Engineer: How does a small helical protein grip a site made mostly of loops, where exposed tryptophans and aliphatic side chains lie among polar groups that water already satisfies? The target is a bacterial chitin-binding type-3 domain-containing protein.

Target sequence: MAKAHVFESWQAGQTYNAGYRLEHEGVVYEVVQEVTAQEHQPPNAEGMLAVYRPLSVDAGTGDEPDGTKESPYTYLHGMDVKNGSYYTFDGKLWLAKADMPACVWDPGTEGLWQWEEVTE

Starting minibinder, 78 residues: SLKEIIYKQIIDHLKEKGISDEEIEEIFEENKIFVENQVEQIVAMGKNPAAKVSLKQLLKHADKIANILLKWYELKKQ

Structure prediction before any mutation:
């Protein structure tokens, strides 16, 4: 099923309120605190994780995933991770075993019980 | 508490990089919710006995958070 949603592209000089959703380089972000965008502070910079929260890969006309094993989310460094949902990362399928908001603990991190690799 | 130890490690890392007390306060104010979320996740790692996460590993995770805050600091200085 094709997606009809279009996200405005991030532009330096724009002021974005908390809750606004925008696209930058193929990724959809939610703004989590008011920001006036600066050219040197793009949404994909790890230092900007307190301002921009990755939500999803911009699917364009593709179907939106629902986090099931059959339709997993794409894991993005810094996104909110939901307990019980499935994520793809590094060519593998992962089950989240806990809620991990603004997650910087990527699947496969040593000693991280919150991720379970799904084999099959 | 483990939470206090984790915060101290983050702060000590920033001080080692030469960031003033006043700048550290600004970093925590501007990144408050993000830092709170990450510290709570590090603490949760340490509370699960089945995971066997050492204090050394938890402090390494705290250093990861400090490095993210350093990236914020450097972006704001440009």
């Amino acid at each position: 099923m094709a997606k009809a949603h279009v996200f405005e592209s991030w532009q330096a000089g724009q002021t974005y309120n908390a809750g606004y959703r925008l696209e930058h380089e193929g990724v959809v972000y939610e703004v989590v605190q008011e920001v006036t965008a600066q050219e040197h502070q793009p949404p994909n910079a790890e230092g900007m994780l307190a301002v921009y929260r990755p939500l999803s890969v911009d699917a364009g006309t593709g179907d939106e995933p629902d986090g099931t094993k059959e339709s997993p989310y794409t894991y993005l460094h810094g996104m909110d991770v939901k307990n019980g949902s499935y994520y793809t990362f590094d060519g593998k399928l992962w089950l989240a075993k806990a809620d991990m908001p603004a997650c910087v603990w990527d699947p496969g991190t040593e000693g991280l019980w919150q991720w379970e690799e799904v084999t099959e | 508490s483990l939470k206090e130890i984790i915060y101290k490690q983050i702060i000590d890392h920033l001080k080692e990089k030469g960031i003033s007390d006043e700048e550290i306060e600004e970093i925590f104010e501007e990144n408050k919710i993000f830092v709170e979320n990450q510290v709570e996740q590090i603490v949760a790692m340490g509370k699960n006995p089945a995971a066997k996460v050492s204090l050394k590993q938890l402090l390494k995770h705290a250093d990861k958070i400090a490095n993210i805050l350093l990236k914020w600091y450097e972006l704001k200085k440009q």

Analyst: Every structure and binding outcome here is computed, with none measured. The binder's second and third helices face the target, and each candidate is compared with the incumbent, the best design so far.

Engineer: Take Ala44Ile first. In the binder's second helix, Ala44 only grazes the target's Trp113.

Analyst: Predicted affinity is essentially unchanged, so the starting design remains the incumbent. Isoleucine also just brushes Trp113, while the binder's Gln41 loses its hydrogen bonds to the target. The added bulk apparently finds little to cover.

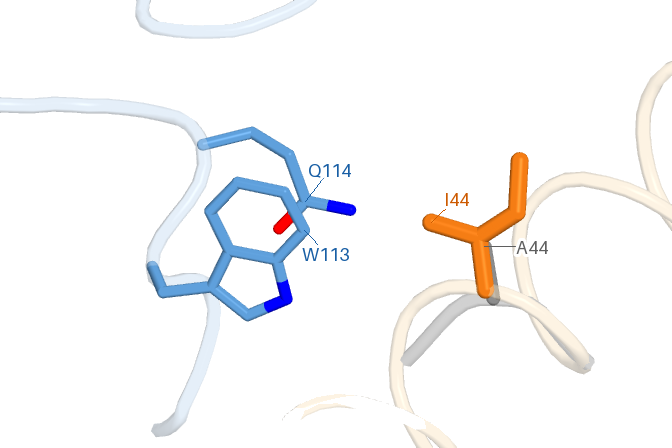
Ala44Ile beside Trp113 and Gln114, with the old side chain in gray, the new one in orange and target residues in blue. Only one of the repeated predictions is pictured each time, with dashes for its possible hydrogen bonds; a bond that most other predictions lack is treated as absent in the text.

Engineer: What about Trp72Glu? That tryptophan, in the third helix, lies against the target's Gly47.

Analyst: It is a large predicted loss, and the model finds no reliable binding arrangement. Glycine leaves the target's backbone exposed, and a broad ring probably covers it better than a carboxylate that prefers water.

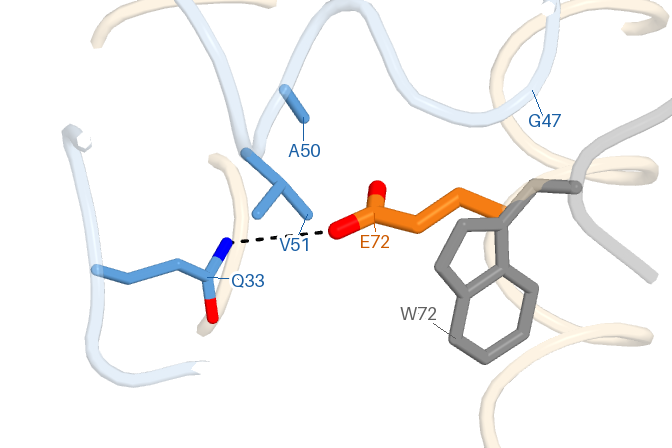
Trp72Glu with target residues Gln33, Gly47, Ala50 and Val51.

Engineer: And Trp72Asp, at the same contact with Gly47?

Analyst: That candidate is far less likely to bind, by the model, again with no dependable placement. The shorter acid presumably offers no substitute for the ring either.

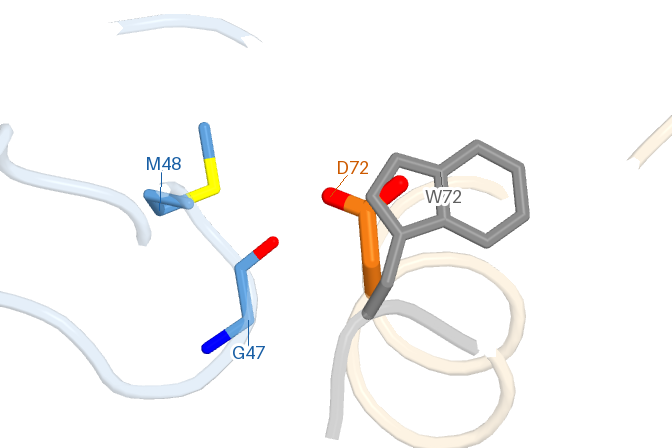
Trp72Asp with target residues Gly47 and Met48.

Engineer: Next is Gln38Arg + Met45Arg, in the second helix. Gln38 hydrogen-bonds to the target's Trp105 and Ala102 backbone, and Met45 rests on Trp105 and Leu112.

Analyst: The pair is expected to hurt badly, and no convincing complex forms. Long, charged side chains may suit this largely nonpolar patch poorly, though neither swap can be blamed alone.

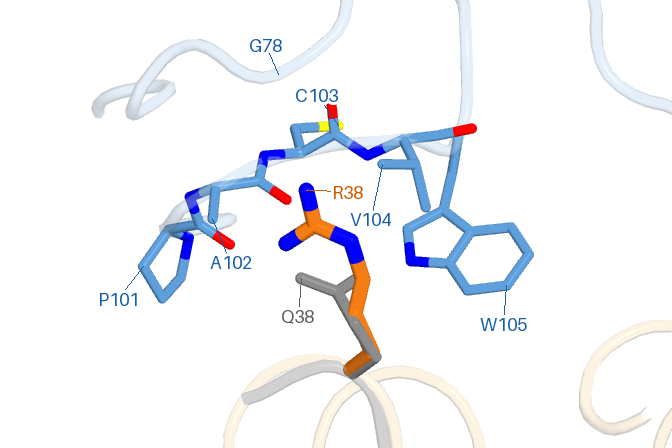
Gln38Arg, overlaid on the incumbent's pose, near target residues Pro101, Ala102, Val104 and Trp105.

Engineer: How does Glu30Leu fare? The backbone of Glu30, in the second helix, hydrogen-bonds to the target's Gln33.

Analyst: Predicted affinity decreases. Leucine keeps that backbone bond, so the contacts don't explain the drop.

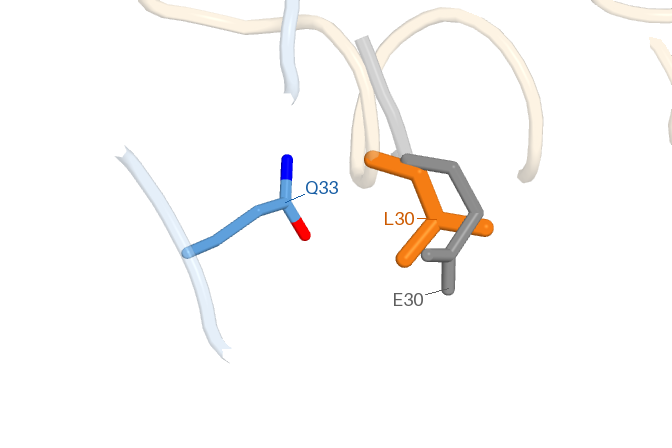
Glu30Leu beside the target's Gln33.

Engineer: Then Ile65Trp, where the third helix meets the target's Trp105?

Analyst: It is predicted to diminish binding sharply, leaving the binder's position uncertain. Several binder side chains already surround Trp105, so there may be no room for another large ring.

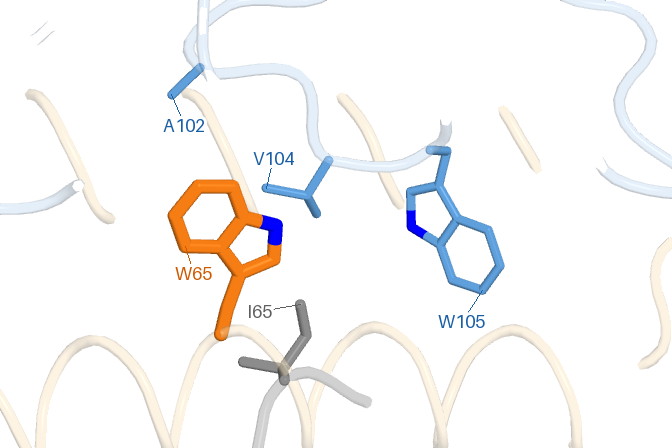
Ile65Trp with target residues Ala102, Val104 and Trp105.

Engineer: Consider Gln41Val. The binder's Gln41, in the second helix, touches the target's Met100 and hydrogen-bonds to Trp105 and the Pro101 backbone.

Analyst: This is a predicted gain, and it becomes the incumbent. Valine sits against Met100 and Trp105, and its backbone bonds to the target's Gln114. The binder's Gln38 now leans on Val104 and Trp105, and its Ala44 backbone bonds to Trp113, although Met45 leaves Trp105 and Lys64 leaves Val104. Nonpolar contact here seems worth more than the glutamine's hydrogen bonds.

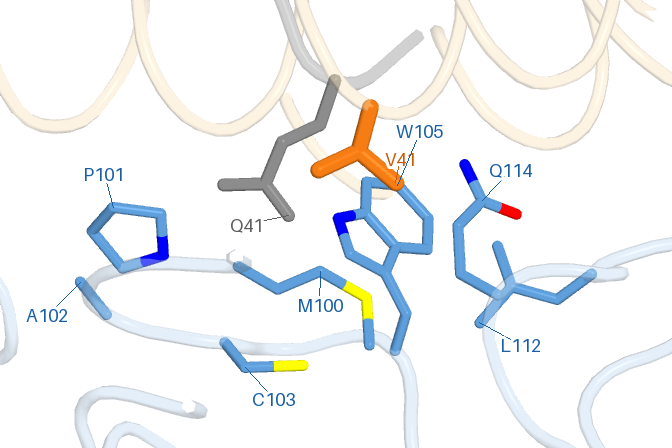
Gln41Val among target residues Met100, Pro101, Trp105, Leu112 and Gln114.

Engineer: On that incumbent, what of Ala44Thr + Gln78Asn? Ala44 has its backbone bond to Trp113, and the binder's terminal Gln78 touches the target's His40.

Analyst: Together they are expected to hurt. Threonine keeps the bond and adds contact with Trp113, while asparagine bonds to His40 through its backbone. Nothing in those contacts accounts for the loss.

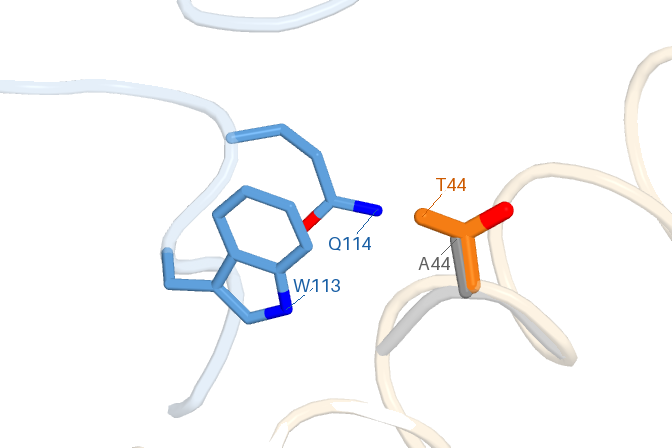
Ala44Thr beside target residues Trp113 and Gln114.

Engineer: Now Phe34Lys. This ring in the second helix nestles among the target's Leu49, Ala50, Ala102 and Val104.

Analyst: Predicted affinity decreases steeply, and the model cannot settle on a complex. Those neighbors are all nonpolar, so a polar group in place of the ring would probably give up water with little in return.

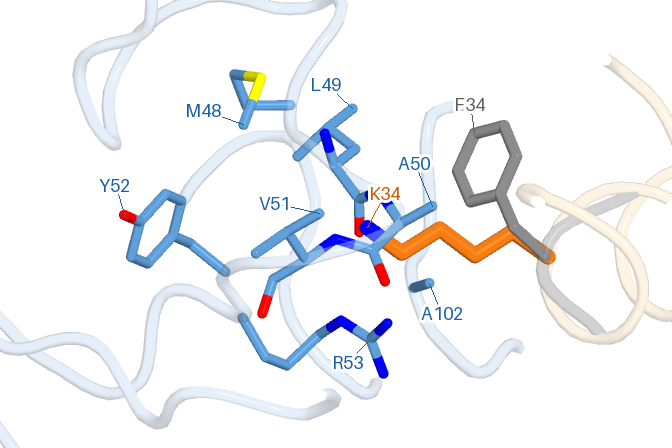
Phe34Lys, overlaid on the incumbent's pose, near target residues Leu49, Ala50 and Ala102.

Engineer: What happens with Trp72Leu, back at the ring over the target's Gly47?

Analyst: The predicted loss is large. Leucine still reaches Gly47, and the binder's Leu75 gains contact with the target's Gln41, but the binder's Asn31 slips off Ala50 and its Gln38 no longer leans on Trp105. Taken with the acids, this suggests that the ring's size and flatness matter beyond simple hydrophobicity.

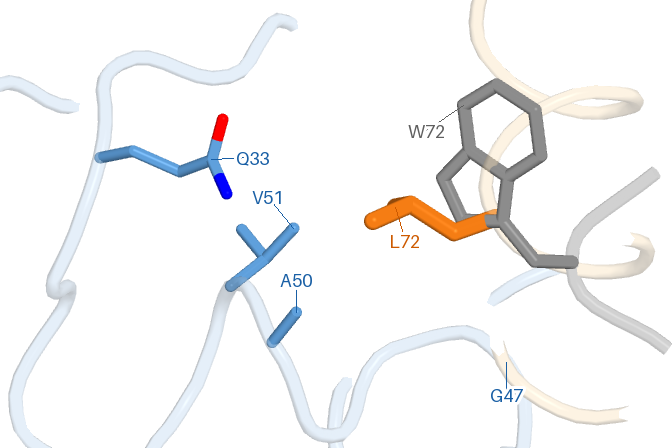
Trp72Leu with target residues Gln33, Gly47, Ala50 and Val51.

Engineer: And Val41Trp + His61Phe? Val41 contacts the target's Met100 and Trp105, with its backbone bonded to Gln114. His61, in the third helix, touches Trp105 and bonds to the target's Glu110 backbone.

Analyst: The pair is predicted to boost binding and is carried forward as the incumbent. Trp41 spreads across Met100, Trp105, Leu112 and Gln114, and Phe61 stays on Trp105 without the Glu110 bond. The binder's Met45 gains Trp113 and its Lys64 regains Val104, while Gln38 loses its packing contacts and the backbone bonds from positions 41 and 44 disappear. Broader nonpolar cover around Trp105 is a plausible cause, but the credit cannot be divided between the swaps.

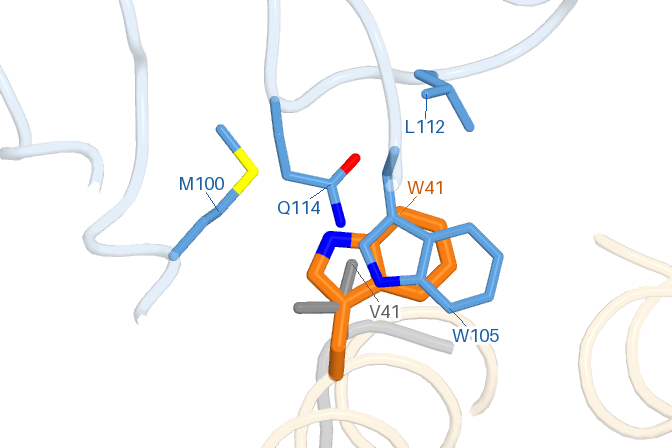
Val41Trp with target residues Met100, Trp105, Leu112 and Gln114.

Engineer: From there, how about Phe61Tyr + Lys64Asp? Both binder residues touch Trp105, and Lys64, in the third helix, also lies along Val104.

Analyst: By the model, this candidate is much less likely to bind, and it has no trustworthy pose. Aspartate lacks lysine's long hydrocarbon stretch, and tyrosine adds a hydroxyl that needs a partner. Either could be responsible.

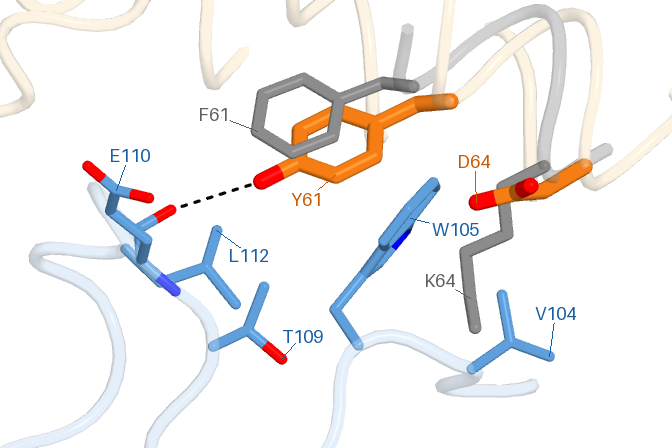
Phe61Tyr + Lys64Asp near target residues Val104, Trp105, Glu110 and Leu112.

Engineer: Next comes Phe34Gln + Lys71Met. Phe34 occupies the patch formed by Leu49, Ala50, Ala102 and Val104, and Lys71, in the third helix, makes a salt bridge with the target's Glu46.

Analyst: Predicted affinity decreases greatly, with no well-defined complex. A polar residue at 34 echoes the lysine result, but methionine also rules out the salt bridge, so the cause stays uncertain.

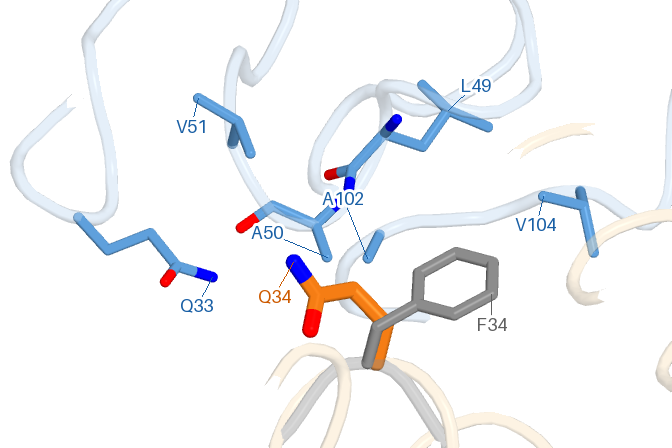
Phe34Gln, overlaid on the incumbent's pose, near target residues Leu49, Ala50, Ala102 and Val104.

Engineer: What about Ile42Phe + Asn48Ile? Ile42, in the second helix, meets the target's Trp105, and Asn48, in the following loop, meets Trp113.

Analyst: They are expected to hurt considerably. Ile48 keeps the Trp113 contact and the binder's Ala51 joins it, but Phe42 makes no lasting contact with the target. The ring may not fit where isoleucine does, although this pair cannot establish that.

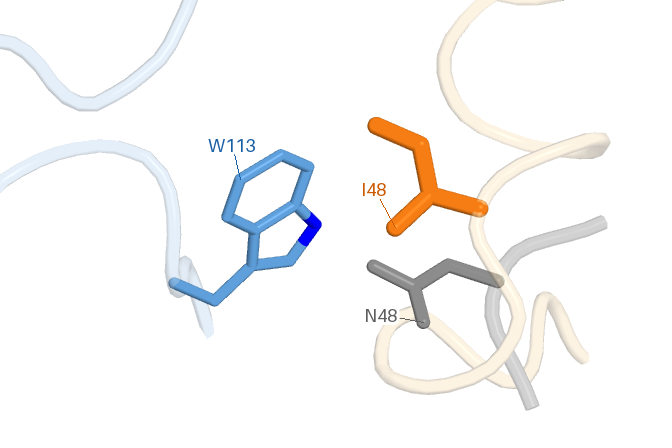
Asn48Ile beside the target's Trp113.

Engineer: And Lys64Ile alone, where lysine runs along the target's Val104 and Trp105?

Analyst: That is a heavy predicted loss. Isoleucine keeps Trp105 but misses Val104, even as the binder's Met45 picks up Gln114 and its Ala51 picks up Trp113. Lysine's reach, and perhaps its charge, may be what both isoleucine and aspartate lack.

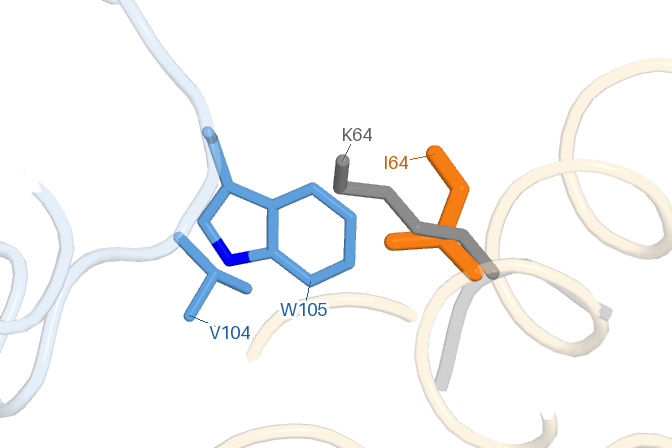
Lys64Ile with target residues Val104 and Trp105.

Engineer: How does Gln38Met do? The glutamine still hydrogen-bonds to the target's Trp105 and Ala102 backbone.

Analyst: It is predicted to diminish binding severely, and the model cannot place the binder with confidence. Methionine is similar in length but has no amide, which points to the hydrogen bonds as the thing that matters.

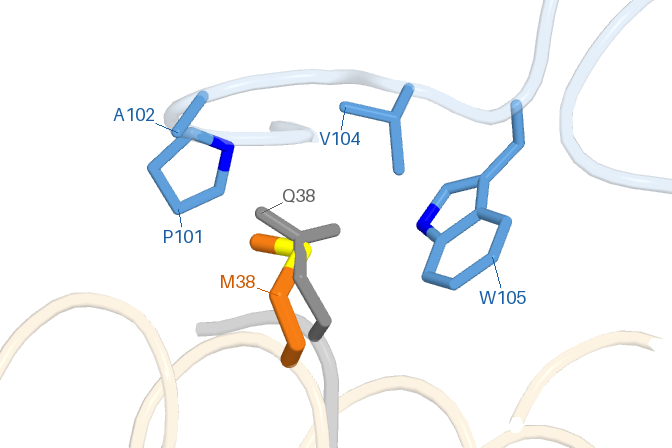
Gln38Met with target residues Pro101, Ala102, Val104 and Trp105.

Engineer: And Gln38Val, replacing that same partner of Ala102 and Trp105?

Analyst: Here too, predicted affinity decreases sharply. Valine only skims Ala102, and the binder's Met45 loses Trp113 while its Ala51 gains it. Like methionine and arginine, valine probably cannot reproduce the amide's bonding geometry.

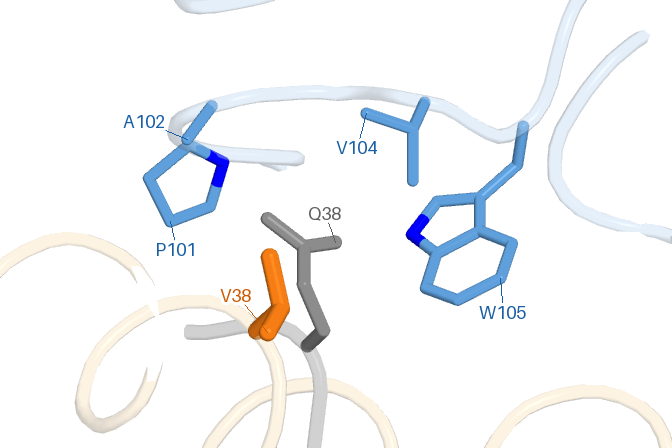
Gln38Val with target residues Pro101, Ala102, Val104 and Trp105.

Engineer: Which design is best overall?

Analyst: The one carrying Gln41Trp + His61Phe relative to the start, reached by way of valine at 41. By the model, it is far more likely to bind than the starting design, and its interface is predicted with confidence.

Final sequence: SLKEIIYKQIIDHLKEKGISDEEIEEIFEENKIFVENQVEWIVAMGKNPAAKVSLKQLLKFADKIANILLKWYELKKQ

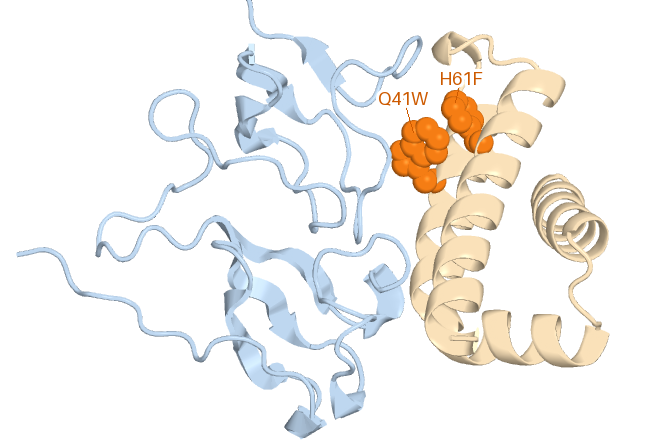
The whole final complex, with the target in pale blue, the binder in pale orange and side chains that differ from the start as orange spheres.

Engineer: So what does this target want from a binder?

Analyst: The predictions favor nonpolar cover around the target's Trp105, with a hydrophobic residue at binder position 41, best seen as tryptophan together with Phe61. Beside them, they favor isoleucine at 65, the long Lys64 across Val104 and Trp105, and the amide of Gln38 bonding to Trp105 and the Ala102 backbone. Further along, they favor Phe34 in the nonpolar patch by Leu49 and the broad ring of Trp72 over Gly47. The binder's Ile42, Met45 and Lys71 also make contacts in the best design, though none is tested alone.

They argue against charge at 34, acids or leucine at 72, a bulky ring at 65, a shorter side chain at 64 and losing the amide at 38. Extra hydrophobicity is expected to help only in the right place, since it brings no predicted change at 44 and predicted losses at 30, 38 and 64.